# Fitting a helical minibinder to an acidic ferredoxin surface

A surface crowded with carboxylates poses a chemical problem. Aspartate and glutamate are well solvated, so a binder that covers them must replace the interactions they enjoy with water. The site considered here, on a 2Fe-2S ferredoxin-type domain-containing protein from Ecdysozoa, mixes such acids with a few nonpolar side chains.

Target sequence: MYSFYTFRVEVTFVRANGERVKAKGKIGDSLLDVIVNNNIDFEGFGACEGTLTCSTCHLIFAKPDYDRLPEKPSDEELDMLDLAYELTDTSRLGCQITLSKDLQGLEVRVPATINDARS

Starting binder sequence: NEERAFLKRQLERAEHRYGKVRRQLIAVEAAMKRVGHGDKALRAERRRLIMRIIILEHVMRRLKRELR

Computed backbone of the complex, before any changes:
């Protein structure tokens, strides 16, 4: 009866106004996939569709949640992150974070400014 | 202050990555001379590195302006 592929991981996205949006994704989904597959309307979010050519999937973590992430960002992710407004030491690009069982209950903040600073 | 210190660290990290990417580009271009300029994998890698340089130069210019 139990199927590995039906195991869901719950994530909470916190909007800039404080609204909390709970969503479920499958193991192997990126955080961008979770937002897209749950039809969550974060205007302009994930413009490059995970191709690591924009910073519009920028997410901000509290330190304890940041430390749960299994890998540090690559240099390529860091290049794109540097284009993000509201950048912090605990910022990541959501398309680069893959859900696993260990991330159940992860909470992330969505920045107020989603556009990147290519001006 | 704390915001200025963050920007300085961000700039230092970007400058470090920029140096790495520049060295990688030199190596790829040298490899293209040995193997042939038509090698598709090397051409793709060269394009990726050039795009990263463009982004890093933009970021460094912006950060230097903000730190004035």
């Amino acid at each position: 009866m139990y199927s590995f592929y039906t195991f869901r991981v719950e994530v909470t996205f916190v909007r800039a106004n404080g609204e909390r949006v709970k969503a479920k994704g499958k193991i192997g989904d990126s955080l961008l996939d979770v937002i897209v597959n749950n039809n969550i309307d974060f205007e302009g979010f994930g413009a490059c569709e995970g191709t690591l050519t924009c910073s519009t999937c920028h997410l901000i973590f509290a330190k304890p949640d940041y430390d749960r992430l299994p890998e540090k960002p690559s240099d390529e992710e860091l290049d794109m992150l540097d284009l993000a407004y509201e950048l912090t030491d605990t910022s990541r690009l959501g398309c680069q974070i893959t859900l696993s069982k260990d991330l159940q209950g992860l909470e992330v903040r969505v920045p107020a400014t989603i556009n990147d600073a290519r001006s | 202050n704390e915001e200025r210190a963050f920007l300085k660290r961000q700039l230092e990290r970007a400058e470090h990555r920029y140096g790495k990417v520049r060295r990688q580009l030199i190596a790829v271009e040298a490899a293209m001379k040995r193997v042939g300029h038509g090698d598709k994998a090397l051409r793709a890698e060269r394009r990726r590195l050039i795009m990263r340089i463009i982004i890093l130069e933009h970021v460094m210019r912006r950060l230097k302006r903000e730190l004035r």

On the target, a helical stretch presents Asp75, Glu76, Asp79 and Asp82 alongside Leu78, Met80 and Leu83. Loops contribute Thr53, Leu87, Thr88, Asp89, Ala117 and Arg118. The 68-residue binder meets this surface with two helices.

Each step makes one or two substitutions in the incumbent, the best design so far, and is judged against it. All structures and outcomes come from prediction, and real molecules may behave differently.

## Step 1. Positions 52 and 59

The binder's second helix receives lysine in place of Arg52 and proline in place of Val59. Arg52 forms salt bridges with the target's Glu76 and Asp79, while Val59 rests against its Asp82 and Leu83.

The variant underperforms badly in silico, and the starting design remains the incumbent. No reliable pose emerges. Proline lacks the amide hydrogen that a helix needs, and lysine may bridge neighbouring acids less well than arginine, but the two effects cannot be separated.

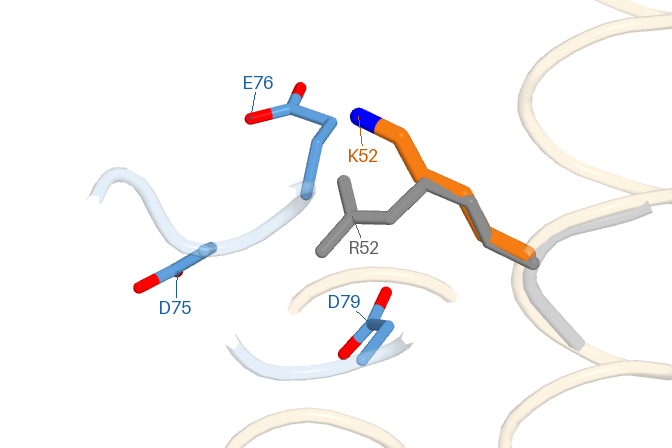
Lysine in place of Arg52, overlaid on the earlier pose near Asp75, Glu76 and Asp79, with the old side chain gray, the new one orange and target residues blue. These views use one predicted model apiece and draw its polar contacts as dashes; a bond that most other predictions lack is treated as absent in the text.

## Step 2. Position 9

Aspartate goes in place of Arg9, a residue on the binder's first helix that forms a salt bridge with the target's Asp89.

Predicted affinity decreases sharply, and the substitution is dropped. The binder can no longer be placed with confidence, probably because an attraction to Asp89 has become a repulsion.

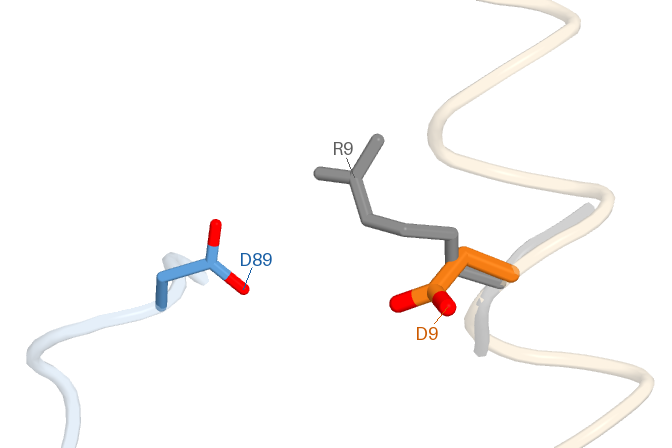
Aspartate in place of Arg9, overlaid on the earlier pose beside target Asp89.

## Step 3. Position 17

This step puts lysine in place of Arg17. From the first helix, the arginine lies against the target's Asp75 and Leu78 and pairs with Asp79 and Asp82.

The variant is predicted to bind far more weakly and is set aside, having no dependable pose. Charge is conserved, so geometry probably matters: arginine's broad guanidinium group can span neighbouring carboxylates more readily than lysine's compact ammonium group.

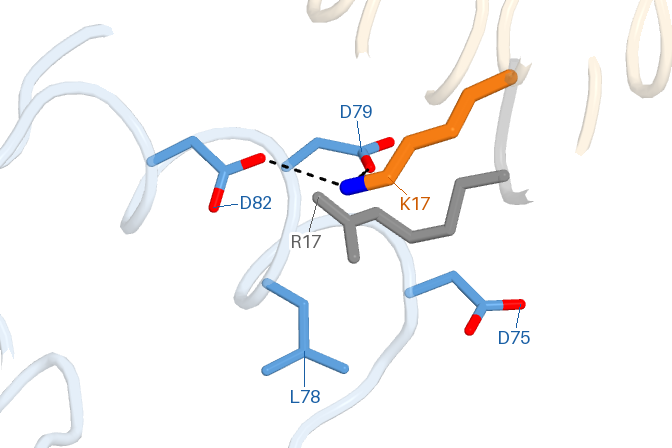
Lysine in place of Arg17, with target Asp75, Leu78, Asp79 and Asp82.

## Step 4. Positions 10 and 20

The first helix takes tyrosine in place of Gln10 and asparagine in place of Lys20. Gln10 hydrogen-bonds to the target's Asp82 and touches Leu87; Lys20 pairs with the target's Asp75.

Together they are predicted to diminish binding greatly, and neither is kept. The arrangement of the complex becomes uncertain. Tyrosine may crowd Asp82, and asparagine cannot make a salt bridge; either could be responsible.

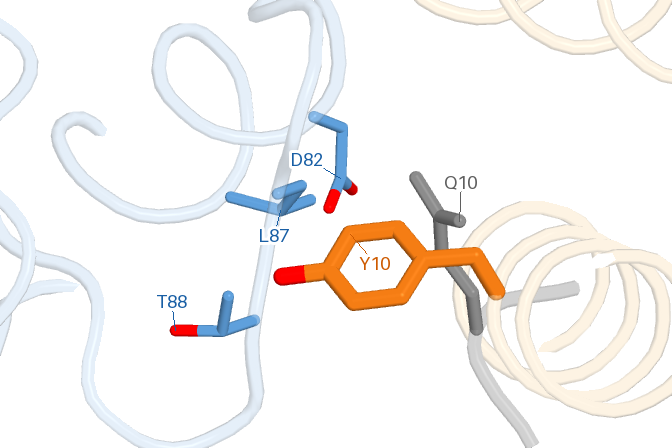
Tyrosine in place of Gln10, with target Asp82, Leu87 and Thr88.

## Step 5. Positions 14 and 20

Here the first helix has proline in place of Ala14, which only grazes the target's Asp82, and arginine in place of Lys20, the partner of the target's Asp75.

This pair underperforms by a wide margin in silico and is discarded. No trustworthy pose is found. Proline could distort the helix between Gln10 and Arg17, so the result says little about arginine at position 20.

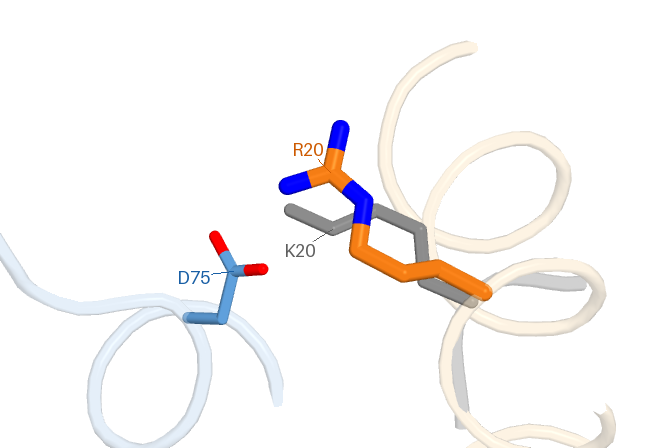
Arginine in place of Lys20, overlaid on the earlier pose beside target Asp75.

## Step 6. Positions 6 and 56

The substitutions are tyrosine in place of Phe6 and phenylalanine in place of Leu56. On the first helix, Phe6 covers the target's Leu87, Thr88 and Asp89; on the second, Leu56 leans on the target's Asp79.

Predicted affinity decreases steeply, so the incumbent stands. The binder shifts, leaving Tyr6 without a lasting contact and Phe56 just brushing Asp79 and Met80. Binder Arg13 gains a salt bridge to Asp82, but Arg9 loses Asp89 and Gln10 loses Asp82. Added bulk at either position might displace the helices.

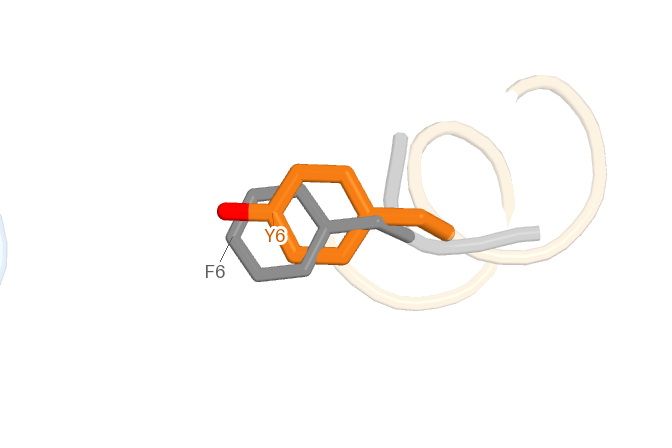
Tyrosine in place of Phe6, with the old binder overlaid on the new pose and no target residue near enough to draw.

## Step 7. Positions 56 and 62

The second helix receives isoleucine in place of Leu56 and glutamine in place of Arg62. Leu56 touches the target's Asp79, and Arg62 hydrogen-bonds to the backbone of its Asp82.

The design is predicted to bind much more weakly and is not retained. Ile56 still meets Asp79, but Gln62 holds no steady contact. The pose moves, and binder Gln10 and His58 lose packing as well. The missing backbone hydrogen bond is a plausible cause, although isoleucine may contribute.

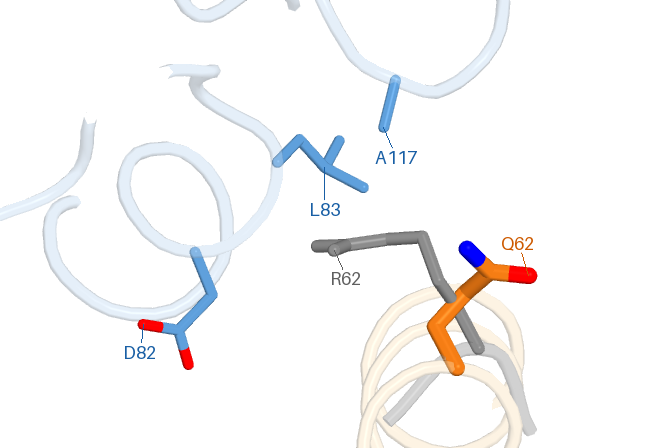
Glutamine in place of Arg62, with target Asp82, Leu83 and Ala117.

## Step 8. Position 58

Tyrosine goes in place of His58 on the second helix. The histidine hydrogen-bonds to the backbone of the target's Ala117 and lies against Arg118 and Ser119.

The variant outperforms the starting design in silico and becomes the incumbent. Tyr58 keeps the backbone hydrogen bond and the Arg118 contact, and now packs against Leu83 and Ala117 instead of Ser119. Its larger ring probably covers nonpolar surface that histidine leaves open, without sacrificing the polar interaction.

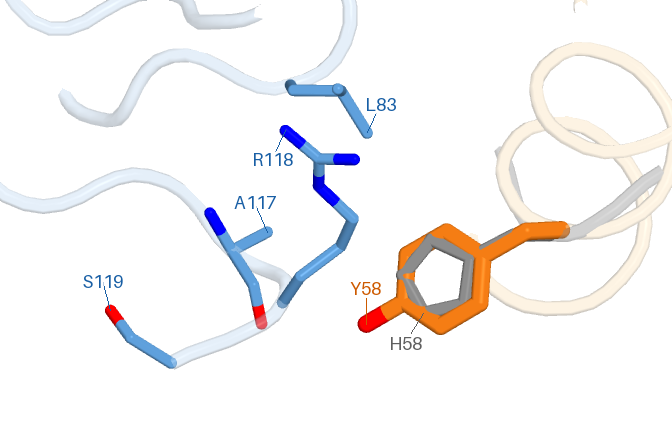
Tyrosine in place of His58, with target Leu83, Ala117, Arg118 and Ser119.

## Step 9. Position 62

This step sets glutamate in place of Arg62. In the incumbent, that binder arginine bonds to the target's Asp82 backbone and also touches Ala117.

The substitution is predicted to diminish binding severely and is rejected. Glu62 finds no stable partner, and packing is lost between binder Gln10 and Asp82, and between binder Tyr58 and both Ala117 and Arg118. A carboxylate cannot donate a hydrogen bond to a backbone carbonyl, and the acidic surface probably repels it.

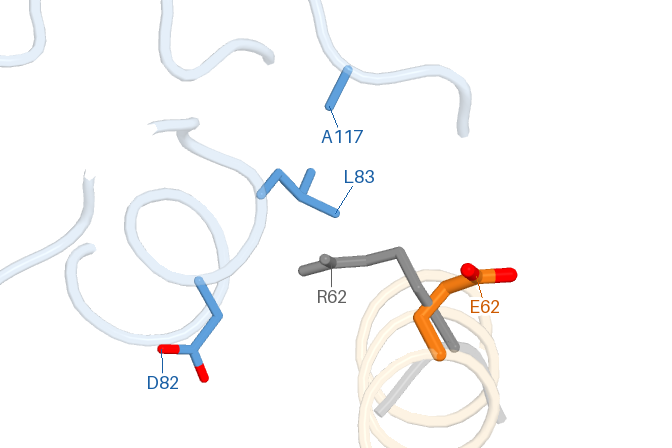
Glutamate in place of Arg62, with target Asp82, Leu83 and Ala117.

## Step 10. Positions 21 and 58

The binder takes alanine in place of Val21 and isoleucine in place of Tyr58. Val21, on the first helix, has no regular target contact, whereas Tyr58 engages Leu83, Ala117 and Arg118.

Predicted affinity decreases greatly, and the incumbent is unchanged. Ala21 also stays clear of the target, and Ile58 scarcely reaches Leu83. Losing the ring and its hydrogen bond is a likely explanation, though alanine could also affect the binder's own packing.

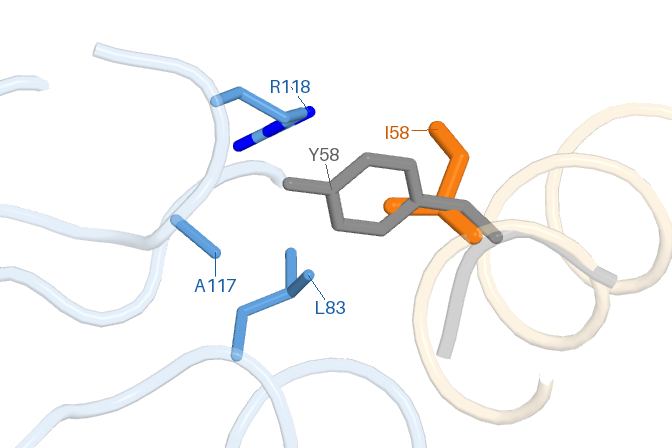
Isoleucine in place of Tyr58, with target Leu83, Ala117 and Arg118.

## Step 11. Position 62

The variant carries tyrosine in place of Arg62, the binder residue that meets the target's Ala117 and Asp82 backbone.

It underperforms heavily in silico and goes no further. Tyr62 makes no persistent contact, and binder Gln10 stops packing on Asp82, although binder Arg48 gains a salt bridge with Glu76. Glutamine, glutamate and tyrosine all lose contact here, suggesting a need for arginine's combination of reach, positive charge and hydrogen-bond donors.

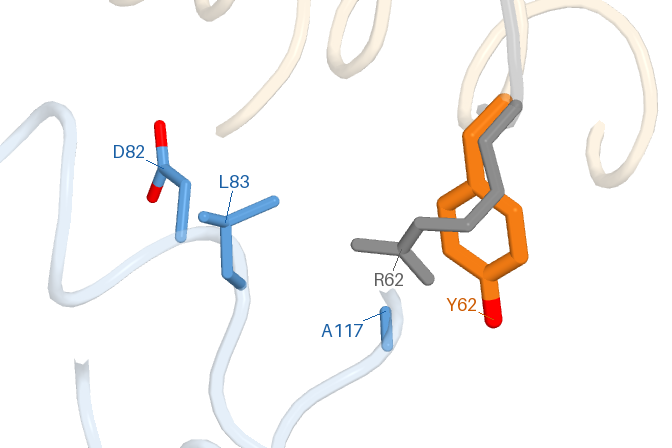
Tyrosine in place of Arg62, with target Asp82, Leu83 and Ala117.

## Step 12. Position 13

Glutamine goes in place of Arg13, which sits one helical turn from binder Arg9 and likewise pairs with the target's Asp89.

The variant is predicted to bind far more weakly, so arginine stays. Gln13 does not hold on to the target, and binder Gln10 loses its contacts with Asp82 and Leu87. The Arg48 salt bridge to Glu76 appears again without compensating. Arg13 seems to help seat the first helix in a way that Arg9 alone cannot.

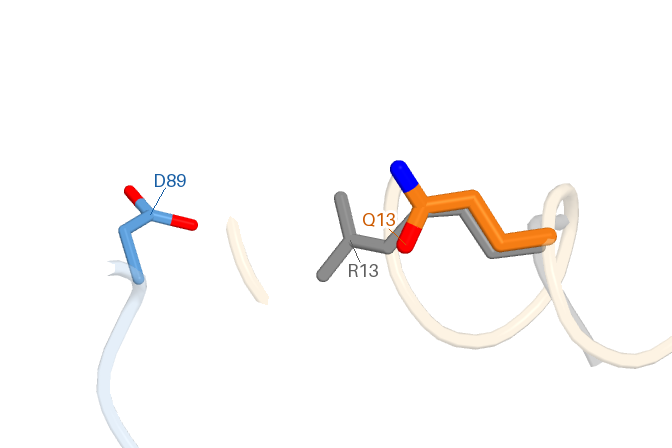
Glutamine in place of Arg13, beside target Asp89.

## Step 13. Positions 6 and 14

The first helix receives glycine in place of Phe6 and tyrosine in place of Ala14. Phe6 lies on the target's loop from Leu87 to Asp89, and Ala14 makes marginal contact with its Asp82.

A large decrease in predicted affinity follows, and both substitutions are abandoned. The complex has no well-defined pose. Glycine removes the packing ring and favors helices poorly, while tyrosine may not fit in alanine's space; their shares are unknown.

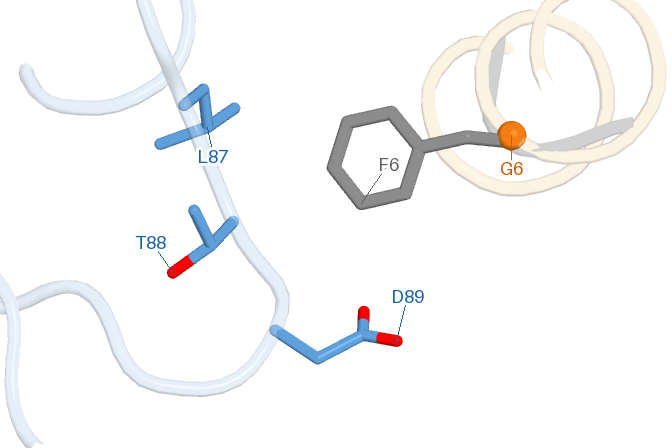
Glycine in place of Phe6, overlaid on the earlier pose near target Leu87, Thr88 and Asp89.

## Step 14. Position 17

This step puts phenylalanine in place of Arg17, the binder residue that packs on the target's Asp75 and Leu78 and bridges Asp79 and Asp82.

The change is predicted to diminish binding drastically and is not adopted. No convincing pose results. A nonpolar ring might suit Leu78, but it would probably cover the nearby acids without supplying a charged partner.

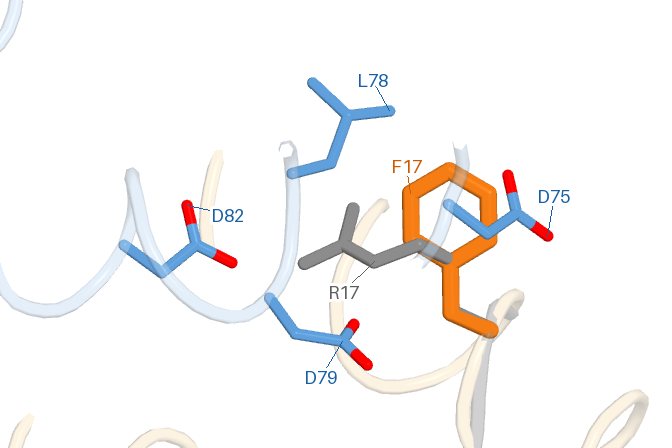
Phenylalanine in place of Arg17, overlaid on the earlier pose near target Asp75, Leu78, Asp79 and Asp82.

## Step 15. Positions 7 and 51

The binder takes lysine in place of Leu7 on the first helix and phenylalanine in place of Met51 on the second. Neither original residue touches the target consistently.

The variant is predicted to bind more tightly and becomes the incumbent, carrying both substitutions along with Tyr58. Phe51 packs against the target's Thr53 and Met80, while Lys7 makes no steady contact. The ring plausibly extends the nonpolar interface, but lysine also adds positive charge to a binder facing an acidic site, and neither is tested alone.

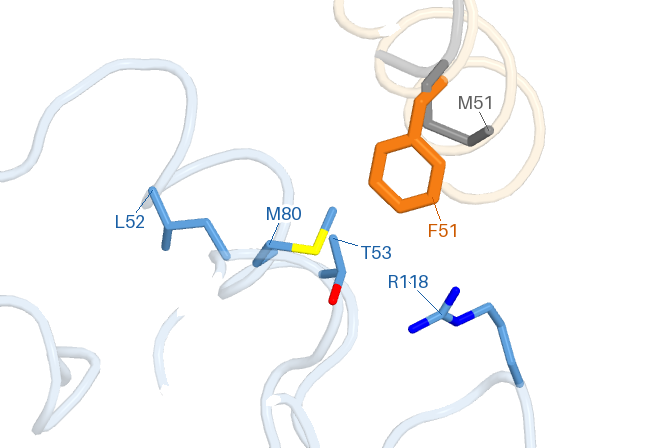
Phenylalanine in place of Met51, with target Leu52, Thr53, Met80 and Arg118.

## Step 16. Position 58

Lysine goes in place of Tyr58, which lies against the target's Leu83, Ala117 and Arg118 and hydrogen-bonds to the Ala117 backbone.

Predicted affinity decreases, and tyrosine is retained. Lys58 only skims Ser119, and binder Ile55 loses its packing on Arg118. Like isoleucine, lysine lacks a ring to cover this patch, and its charge may be unwelcome beside the target's arginine.

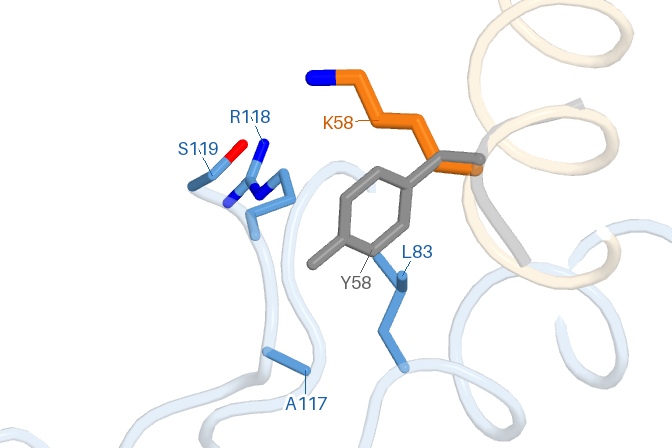
Lysine in place of Tyr58, with target Leu83, Ala117, Arg118 and Ser119.

## Step 17. Positions 9 and 17

The first helix has histidine in place of Arg9 and tryptophan in place of Arg17. Arg9 pairs with the target's Asp89, and Arg17 with its Asp79 and Asp82.

The variant substantially underperforms in silico, leaving the incumbent in place. Trp17 packs against Asp75, Leu78, Asp79 and Asp82 and hydrogen-bonds to Asp82, which His9 barely meets. The pose shifts, and binder Phe6 leaves Leu87, Thr88 and Asp89 for Tyr85. The new contacts probably cannot repay the lost salt bridges, though neither substitution can be singled out.

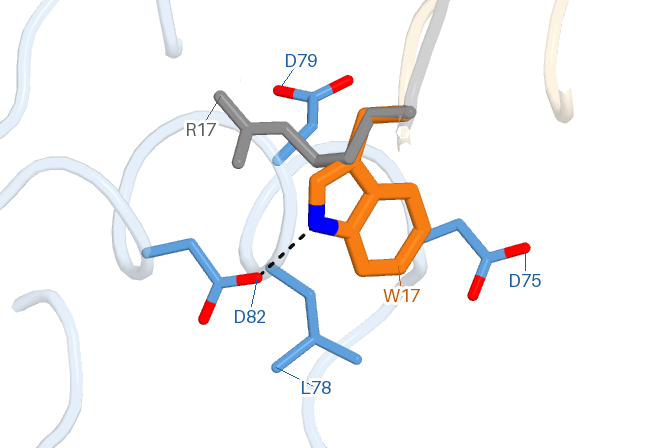
Tryptophan in place of Arg17, with the old binder overlaid on the new pose near target Asp75, Leu78, Asp79 and Asp82.

## The resulting design

The best design overall is that of step 15, which differs from the start by Lys7, Phe51 and Tyr58. It is predicted to bind far more tightly than the starting binder, and its interface is modelled with confidence.

Final binder sequence: NEERAFKKRQLERAEHRYGKVRRQLIAVEAAMKRVGHGDKALRAERRRLIFRIIILEYVMRRLKRELR

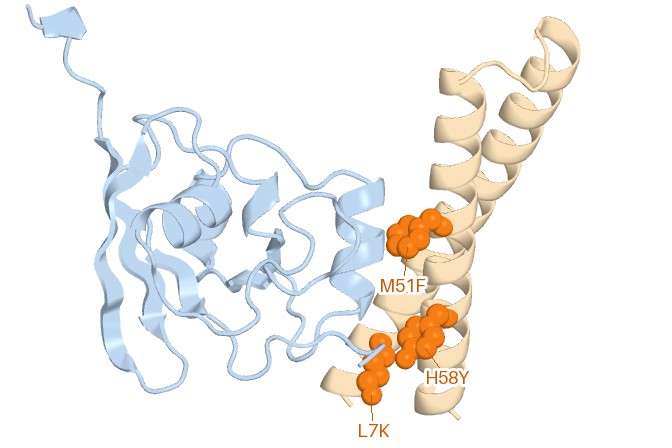
The final complex, with the target pale blue, the binder pale orange and the side chains that differ from the start shown as orange spheres.

## What this target asks of a binder

The predictions favor arginine along the acidic surface: at binder positions 9 and 13 for the target's Asp89, at 17 for Asp79 and Asp82, and at 62 for the Asp82 backbone. At position 17, even lysine does not suffice. Binder Gln10, Lys20 and Arg52 complete the polar network with Asp82, Asp75, and Glu76 and Asp79 respectively, although each is varied only alongside another substitution.

Around that network, the predictions favor well-fitted nonpolar packing. The clearest case is position 58, where tyrosine offers a ring to the target's Leu83 and Arg118 and a hydrogen bond to the Ala117 backbone. Phe51, introduced together with Lys7, covers Thr53 and Met80, and Phe6 covers the Leu87 loop. Binder Ile55, Leu56 and Val59 supply aliphatic contacts along the target's helix.

They disfavor acidic, neutral or aromatic replacements for the arginines tested singly, and the loss of the ring at position 58. Proline or glycine within the helices is also best avoided, on chemical grounds and on the weaker evidence of paired substitutions.